Side-chain substitutions in a minibinder against an ACT domain-containing protein

The starting design was a 74-residue minibinder of three helices, modelled against an ACT domain-containing protein from Gammaproteobacteria. The structures and binding effects described here came from computation, and none was measured.

Target sequence: MKTITVVTKNYRGLIADISECLSQNDVNIEQINADQSDTTALVRVVTNDNDRAFQILADHNFNPVSYAGVLVKVFDQPGALAKLSRQLSEQGIDIRGINMVEQHDGFNIVSISSSDDTGTRELLGDIVV

Starting binder sequence: SIAAQRQAIVDRINEHMDTVARESTGDLMEDYLRSFRILLPVFRKGRLSLKAARQAVGITYSWFLRDLAEARRQ

Computed backbone of the complex, before any changes:
């Protein structure tokens, strides 16, 4: 069963907010889990219709992601992505895509799709979210 | 509107948690049970399974406890 991850700034009532958004649009929520890193919440939902849920969440500015790649926390400094690219290349891992998921003051949440997502997760473990 | 309904439920959840904090005797289990009793029906009124509703209450309460602990350190 696939999950949808909402990556957003945390606030009290966020879980109720996401739940109401989906419920009012006739999507059933089967499971919900969440983690927090700093002020960023990662809310994962399993629904009866993840494609519709994704569109609903996007339409309501919740910044949903359904990437197969690896989510990482990257400090906002010159050359940070180039360094990650070099680390992956040195291990024989080709980057297929990089998407900026969320921007914060001082760091970004980035999705990395590669030729070896398991190896990427292991190599970058310290910054994987 | 959906935006108004979202804001209303957010306000309602936060009001309930503020009430739990205000009425707390310091017994964390008692506070959790009060939170659960108040919040579970709210989530169950939506389109959440029982499992999802219990998870939502748990997350909401856990994040509240963290905020409370941070406030007390100041």
């Amino acid at each position: 069963m696939k999950t949808i991850t909402v990556v957003t700034k945390n606030y009290r009532g966020l879980i109720a907010d996401i739940s109401e958004c989906l419920s009012q649009n006739d999507v059933n929520i089967e499971q919900i889990n969440a983690d927090q890193s700093d002020t960023t919440a990662l809310v994962r939902v399993v629904t009866n219709d993840n494609d519709r849920a994704f569109q609903i969440l996007a339409d309501h500015n919740f910044n949903p992601v359904s990437y197969a790649g690896v989510l990482v926390k990257v400090f906002d400094q010159p050359g940070a992505l180039a360094k990650l690219s070099r680390q992956l290349s040195e291990q024989g891992i080709d980057i297929r895509g990089i998407n900026m998921v969320e921007q914060h003051d001082g760091f970004n949440i980035v999705s990395i799709s590669s030729s070896d997502d398991t190896g990427t997760r292991e190599l970058l473990g310290d910054i994987v979210v | 509107s959906i935006a108004a309904q979202r804001q209303a439920i957010v306000d309602r959840i936060n009001e309930h948690m503020d009430t739990v904090a205000r009425e707390s005797t310091g017994d964390l289990m008692e506070d959790y049970l009060r939170s659960f009793r108040i919040l579970l029906p709210v989530f169950r009124k939506g389109r959440l399974s029982l499992k999802a509703a219990r998870q939502a209450v748990g997350i909401t309460y856990s994040w509240f406890l963290r905020d409370l602990a941070e406030a007390r350190r100041q």

The binder's first helix lay along the target helix bearing Ala16, Asp17 and Glu20, and formed salt bridges with target Arg12 and Asp17. From the second helix, binder Phe43 rested on target Ile15, Ala16 and Ser19. In the following loop, binder Arg47 and Ser49 made backbone hydrogen bonds with target Ile29. The third helix followed the target strand from Glu30 to Gln36, placing binder Ile59 and Trp63 against target Ile15 and Ala34. Each mutant was made from, and compared with, the best design up to that point, termed the baseline.

1. With F43Y, in the second helix, predicted affinity fell sharply. Binder Phe43 had covered target Ile15, Ala16 and Ser19, whereas the mutant could not be placed reliably. Tyrosine adds a hydroxyl to the ring, and this largely nonpolar patch may have offered it neither room nor a hydrogen-bonding partner.

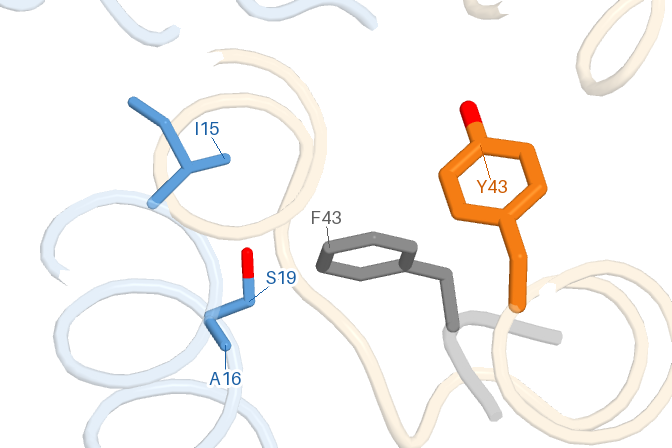
F43Y overlaid on the baseline pose near target Ile15, Ala16 and Ser19, with the old side chain gray, the new one orange and target residues blue. In every panel, a dashed line is a polar contact in that particular model; the discussion ignores those that don't recur across predictions.

2. The loop substitution R47S was predicted to impair binding severely. Binder Arg47 had lain across target Ser23, Asp26, Val27 and Asn28, forming a salt bridge with Asp26 and a hydrogen bond with Asn28. No dependable complex emerged with serine, which is uncharged and probably too short to span that surface.

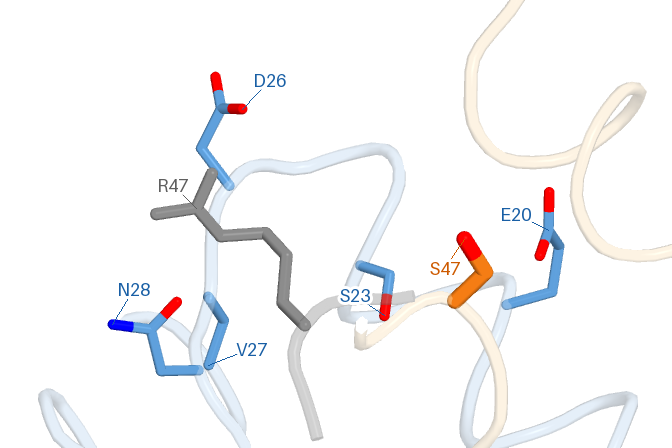
R47S overlaid on the baseline pose beside target Glu20, Ser23, Asp26, Val27 and Asn28.

3. Combining M17V and R66K greatly reduced predicted binding. Binder Met17, in the first helix, had only grazed target Arg12, while Arg66, in the third, had hydrogen-bonded to target Gln36. The mutant's placement was uncertain. Valine favors helices less than methionine, and lysine has fewer hydrogen-bond donors than arginine, but these effects were not separated.

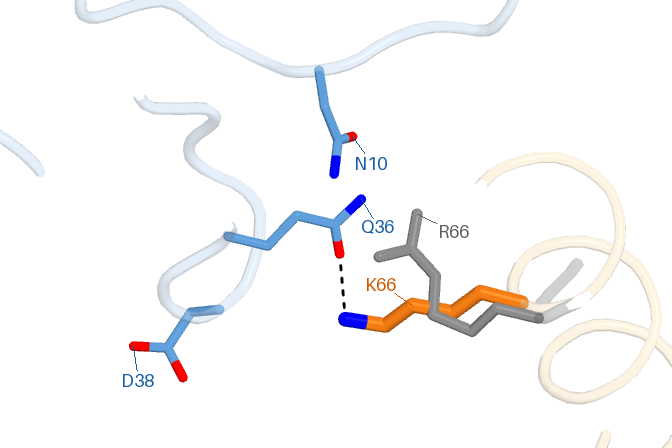
R66K near target Asn10, Gln36 and Asp38.

4. Predicted affinity rose with I2Q, at the start of the first helix. Binder Gln2 touched target Gln24, as isoleucine had. Binder Val10 gained contact with target Ala16, while Ile9 and Ile13 lost theirs and Gln5 no longer rested on target Gln24. A polar side chain may suit this helix end, although the contacts did not clearly explain the gain. This mutant became the baseline.

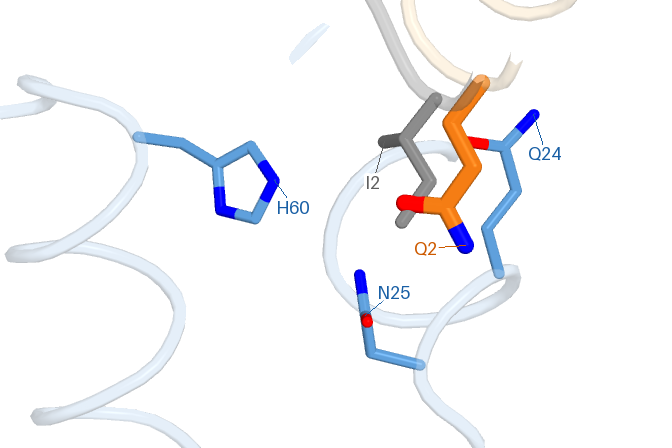
I2Q near target Gln24, Asn25 and His60.

5. R47H lowered predicted affinity by a large margin. The binder's loop arginine had paired with target Asp26 and Asn28, and with histidine no credible arrangement was found. Histidine is shorter and mostly neutral, so it plausibly could not replace the salt bridge in this baseline.

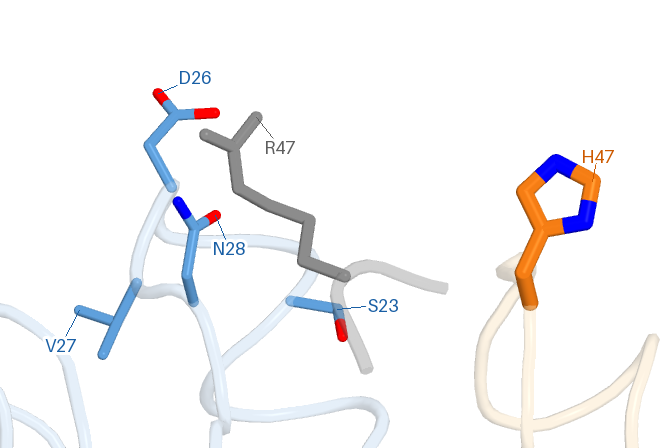
R47H overlaid on the baseline pose beside target Ser23, Asp26, Val27 and Asn28.

6. For S49R, in the same loop, predicted binding was much reduced. Binder Ser49 had hydrogen-bonded to the backbones of target Ile29 and Glu30, and the mutant had no well-defined binding mode. Although arginine could in principle pair with the glutamate, this close approach to the target's main chain appeared to favor a small hydroxyl side chain.

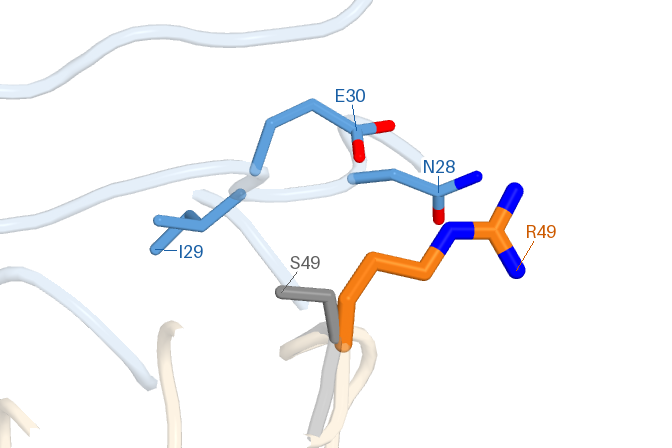
S49R near target Asn28, Ile29 and Glu30.

7. Together, R44K and R47H were predicted to impair binding heavily. Binder Arg44, in the second helix, had no persistent contact with the target, whereas Arg47 had engaged target Asp26 and Asn28. The complex was again poorly defined. R47H alone had done the same, so lysine at position 44 evidently did not compensate.

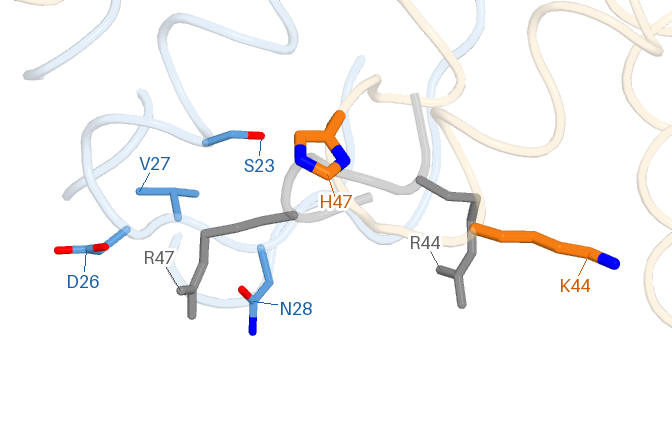
R47H and R44K overlaid on the baseline pose, with target Ser23, Asp26, Val27 and Asn28.

8. Predicted affinity decreased steeply with V10K and L48Y. Binder Val10, in the first helix, had sat against target Gly13, Ala16 and Asp17, and the loop residue Leu48 against target Ser19 and Ile29. The mutant could not be positioned with confidence. Each substitution put a larger, more polar group in place of an aliphatic one, and either could have spoiled the fit.

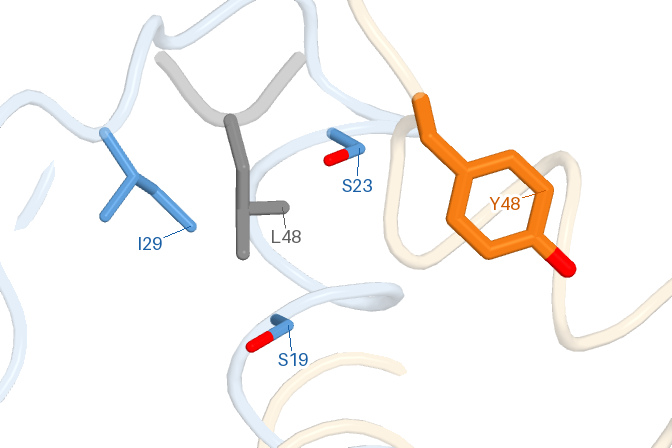
L48Y overlaid on the baseline pose beside target Ser19, Ser23 and Ile29.

9. R47M left predicted affinity far lower, and no trustworthy complex was obtained. Methionine retains much of arginine's length and flexibility but cannot reproduce its polar bonds to target Asp26 and Asn28. Length alone therefore seemed insufficient at this loop position.

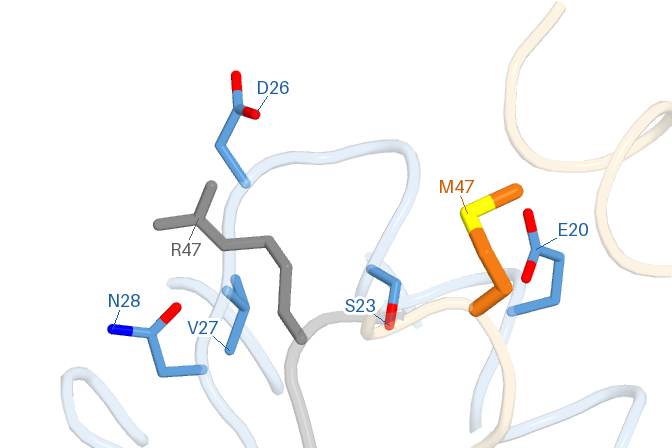
R47M overlaid on the baseline pose beside target Glu20, Ser23, Asp26, Val27 and Asn28.

10. The pair D27E and R47H was predicted to improve binding, and the binder shifted on the target. Binder His47 gave up the links to target Asp26 and Asn28, but hydrogen-bonded to the side chain and backbone of target Ser23 and kept the backbone pairing with Ile29. In the second helix, Glu27 brushed target Arg12, where Asp27 had made no lasting contact. Nearby, binder Leu28 and Asp31 now met that arginine, Asp31 through a salt bridge. The first helix loosened, with binder Gln2 leaving target Gln24 and Arg6 losing its salt bridge to target Asp17.

Because R47H alone had been strongly unfavorable, its effect evidently depended on position 27, perhaps through the new pose. Both substitutions entered the baseline.

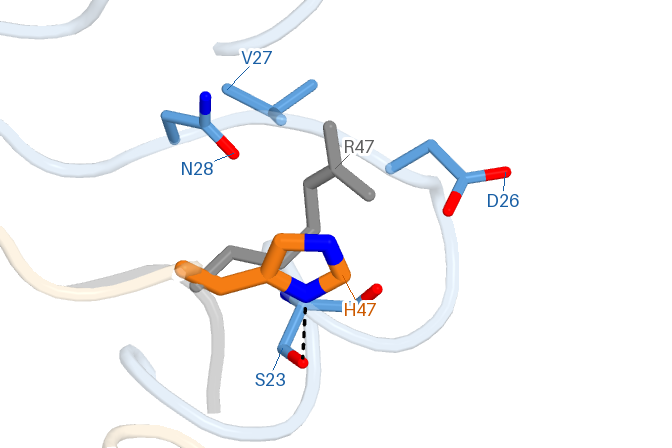
R47H near target Ser23, Asp26, Val27 and Asn28.

11. With W63A, in the third helix, predicted binding was essentially unchanged. Binder Trp63 had covered target Leu14, Ile15, Ala34 and Gln36. Alanine kept no stable contact, and the hydrogen bond from binder Arg66 to target Gln36 also disappeared. The contacts did not explain why so large a ring was dispensable, and the baseline was retained.

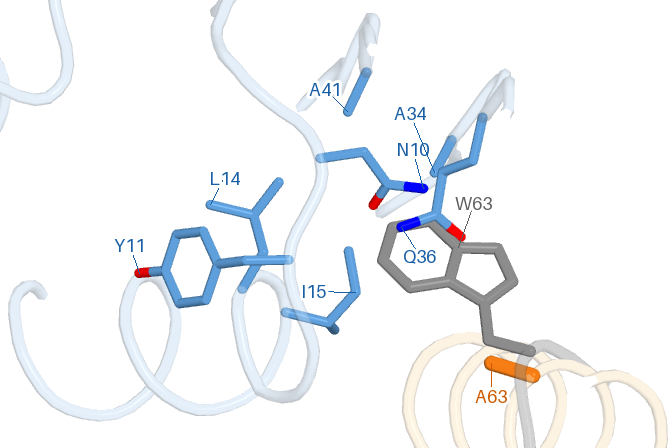
W63A near target Asn10, Tyr11, Leu14, Ile15, Ala34, Gln36 and Ala41.

12. I38A, in the second helix, made little difference to predicted affinity. Binder Ile38 had touched target Ala16 and Glu20, while alanine reached only Glu20. Binder Val42 gained contact with that glutamate, possibly offsetting the lost bulk, and Arg66 lost its bond to target Gln36.

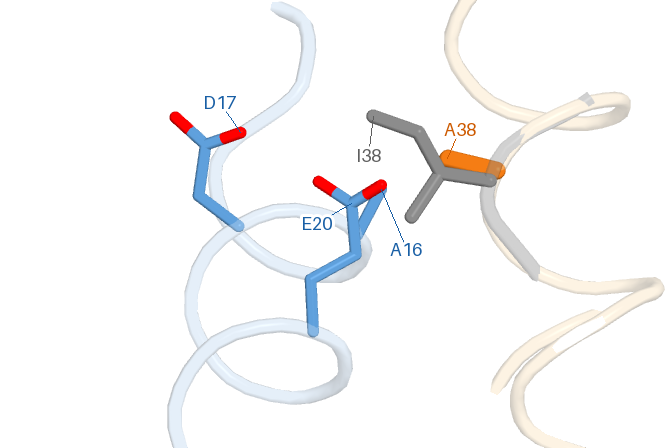
I38A near target Ala16, Asp17 and Glu20.

13. Predicted affinity stayed about level when H47R was combined with W63A. Binder Arg47 recovered the bonds to target Asp26 and Asn28 in exchange for histidine's hydrogen bonds to Ser23, and Ala63 only skimmed target Gln36. Since W63A alone had been neutral, arginine and histidine appeared comparable once Glu27 was present. This suggested that the earlier gain owed more to D27E, although that substitution was never examined alone.

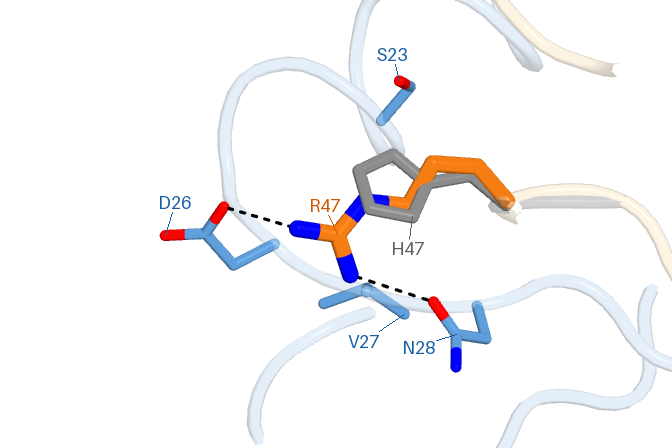
H47R near target Ser23, Asp26, Val27 and Asn28.

14. L39I had no appreciable effect on predicted binding. Both leucine and isoleucine at this position in the second helix rested against target Ala16. That small nonpolar surface apparently accepted either branching pattern.

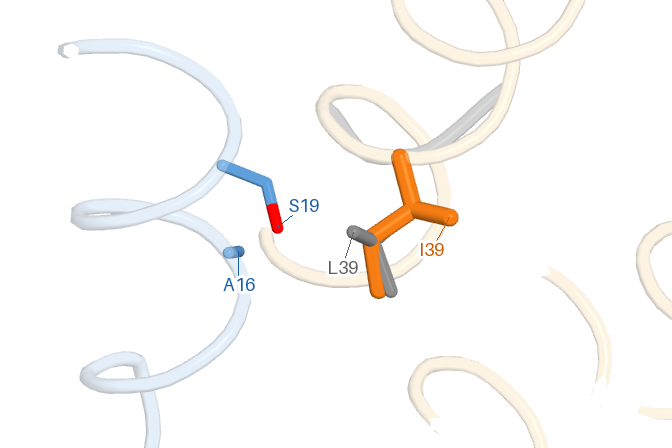
L39I near target Ala16 and Ser19.

15. After L28Q, predicted affinity was much the same. Binder Leu28, early in the second helix, had leaned on target Arg12, which glutamine scarcely reached. The bond from binder Arg66 to target Gln36 was again absent. The nonpolar contact with the arginine thus seemed to contribute little.

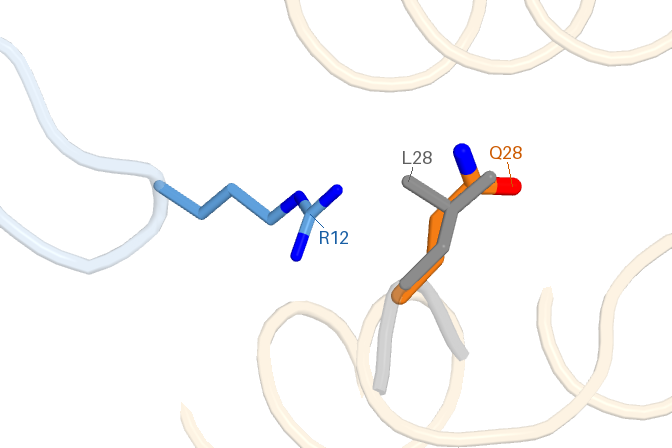
L28Q near target Arg12.

16. D67S, in the third helix, also left predicted binding about unchanged. Binder Asp67 had formed a salt bridge with target Arg12, whereas serine made only glancing contact, and binder Arg66 lost its bond to target Gln36. Binder Asp31 still paired with the arginine, which may have made a further acid redundant.

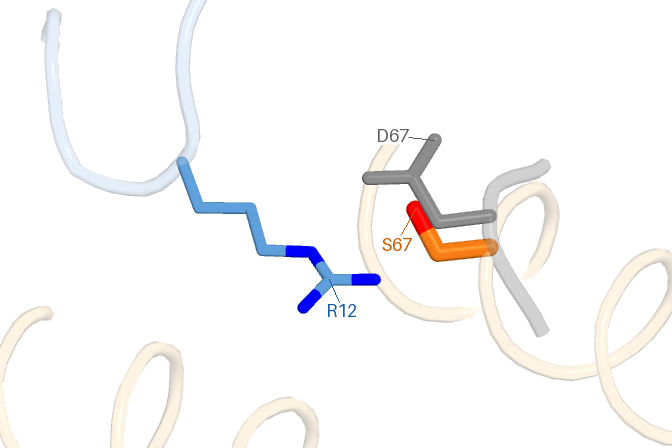
D67S near target Arg12.

17. L39S with G46S produced a large decrease in predicted affinity. Binder Leu39 had covered target Ala16, and the loop residue Gly46 had lightly touched target Asn28. No convincing pose was found for the mutant. Serine at 39 removed nonpolar bulk that isoleucine had preserved, while serine at 46 may have strained a turn suited to glycine; either could have been responsible.

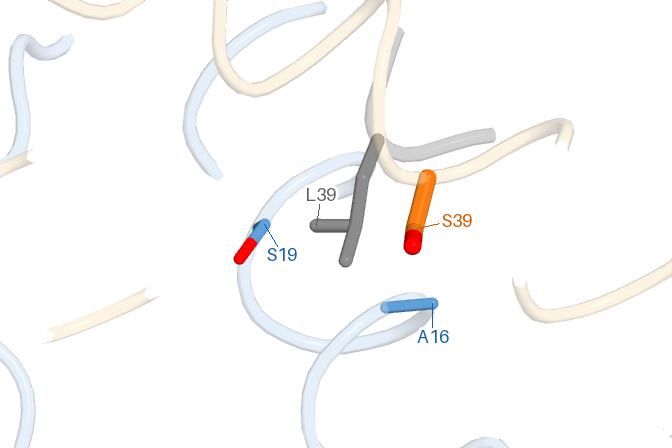
L39S overlaid on the baseline pose beside target Ala16 and Ser19.

18. K51R neither raised nor lowered predicted affinity noticeably. At this position in the third helix, arginine lay against target Gln31 just as lysine had. No salt bridge formed with the neighboring target Glu30, consistent with the two long, basic side chains being interchangeable here.

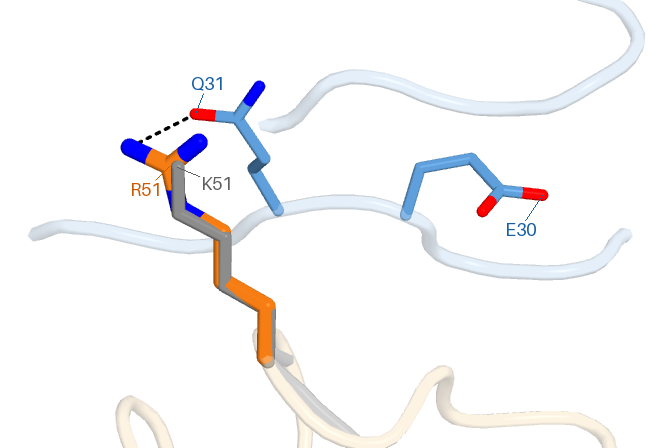
K51R near target Glu30 and Gln31.

19. Predicted affinity was far lower with S35T and A56I. In the second helix, binder Thr35 remained in marginal contact with target Gly13 and Ala16, like serine. In the third, Ile56 pressed on target Ile15 and Ile32, which alanine had hardly reached. Binder His47 lost its hydrogen bonds to target Ser23 and moved toward Asp26 and Asn28, while binder Gln55 lost contact with target Gln31. The added bulk may have displaced the binder, although neither substitution was isolated.

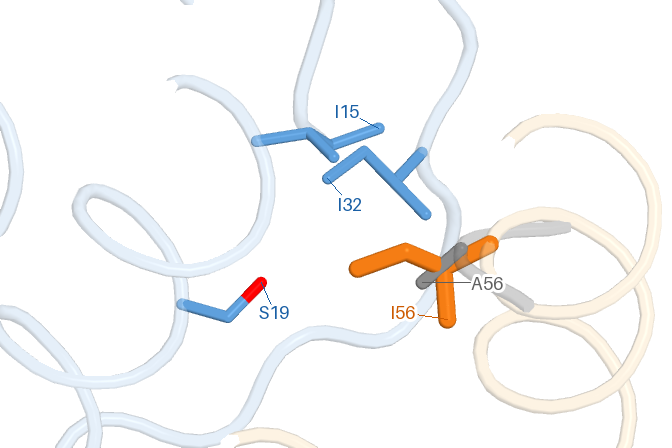
A56I near target Ile15, Ser19 and Ile32.

The best design overall was mutant 10, which carried I2Q, D27E and R47H. Its interface was modelled with confidence, and its predicted affinity was far higher than that of the starting design.

Final binder sequence: SQAAQRQAIVDRINEHMDTVARESTGELMEDYLRSFRILLPVFRKGHLSLKAARQAVGITYSWFLRDLAEARRQ

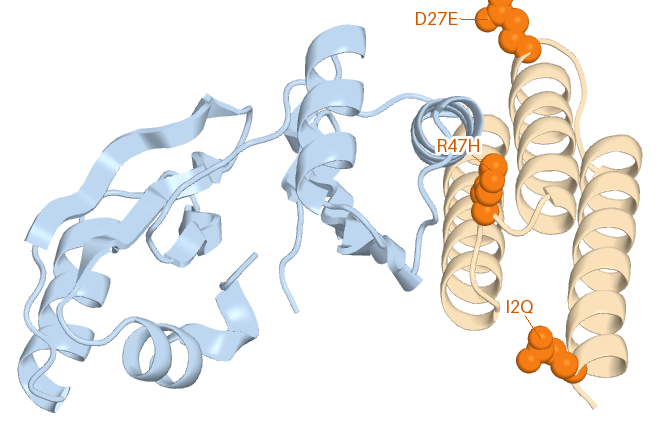
The final complex, with the target pale blue, the binder pale orange and side chains that differ from the start as orange spheres.

Taken together, the predictions favored a binder that paired its backbone with target Ile29 through positions 47 and 49, and laid Ala52, Gln55 and Ile59 along the adjoining strand. Position 49 favored serine over arginine. Position 47 favored a hydrogen-bonding side chain able to reach target Ser23 or Asp26 and Asn28: arginine, or histidine when accompanied by Glu27. Glutamine was preferred to isoleucine at position 2.

Target Ala16 was suited by leucine or isoleucine at binder position 39. Target Arg12 and Asp17 were met by opposite charges, from binder Asp31 and Arg34. By contrast, binder Leu28, Ile38, Lys51, Trp63 and Asp67 each tolerated the replacement tried, despite touching the target.

The predictions argued against tyrosine at 43 and serine or methionine at 47, all examined before the pose shifted. With less certainty, because the substitutions came in pairs, they also favored keeping Leu48 aliphatic, Gly46 as glycine and Ala56 small.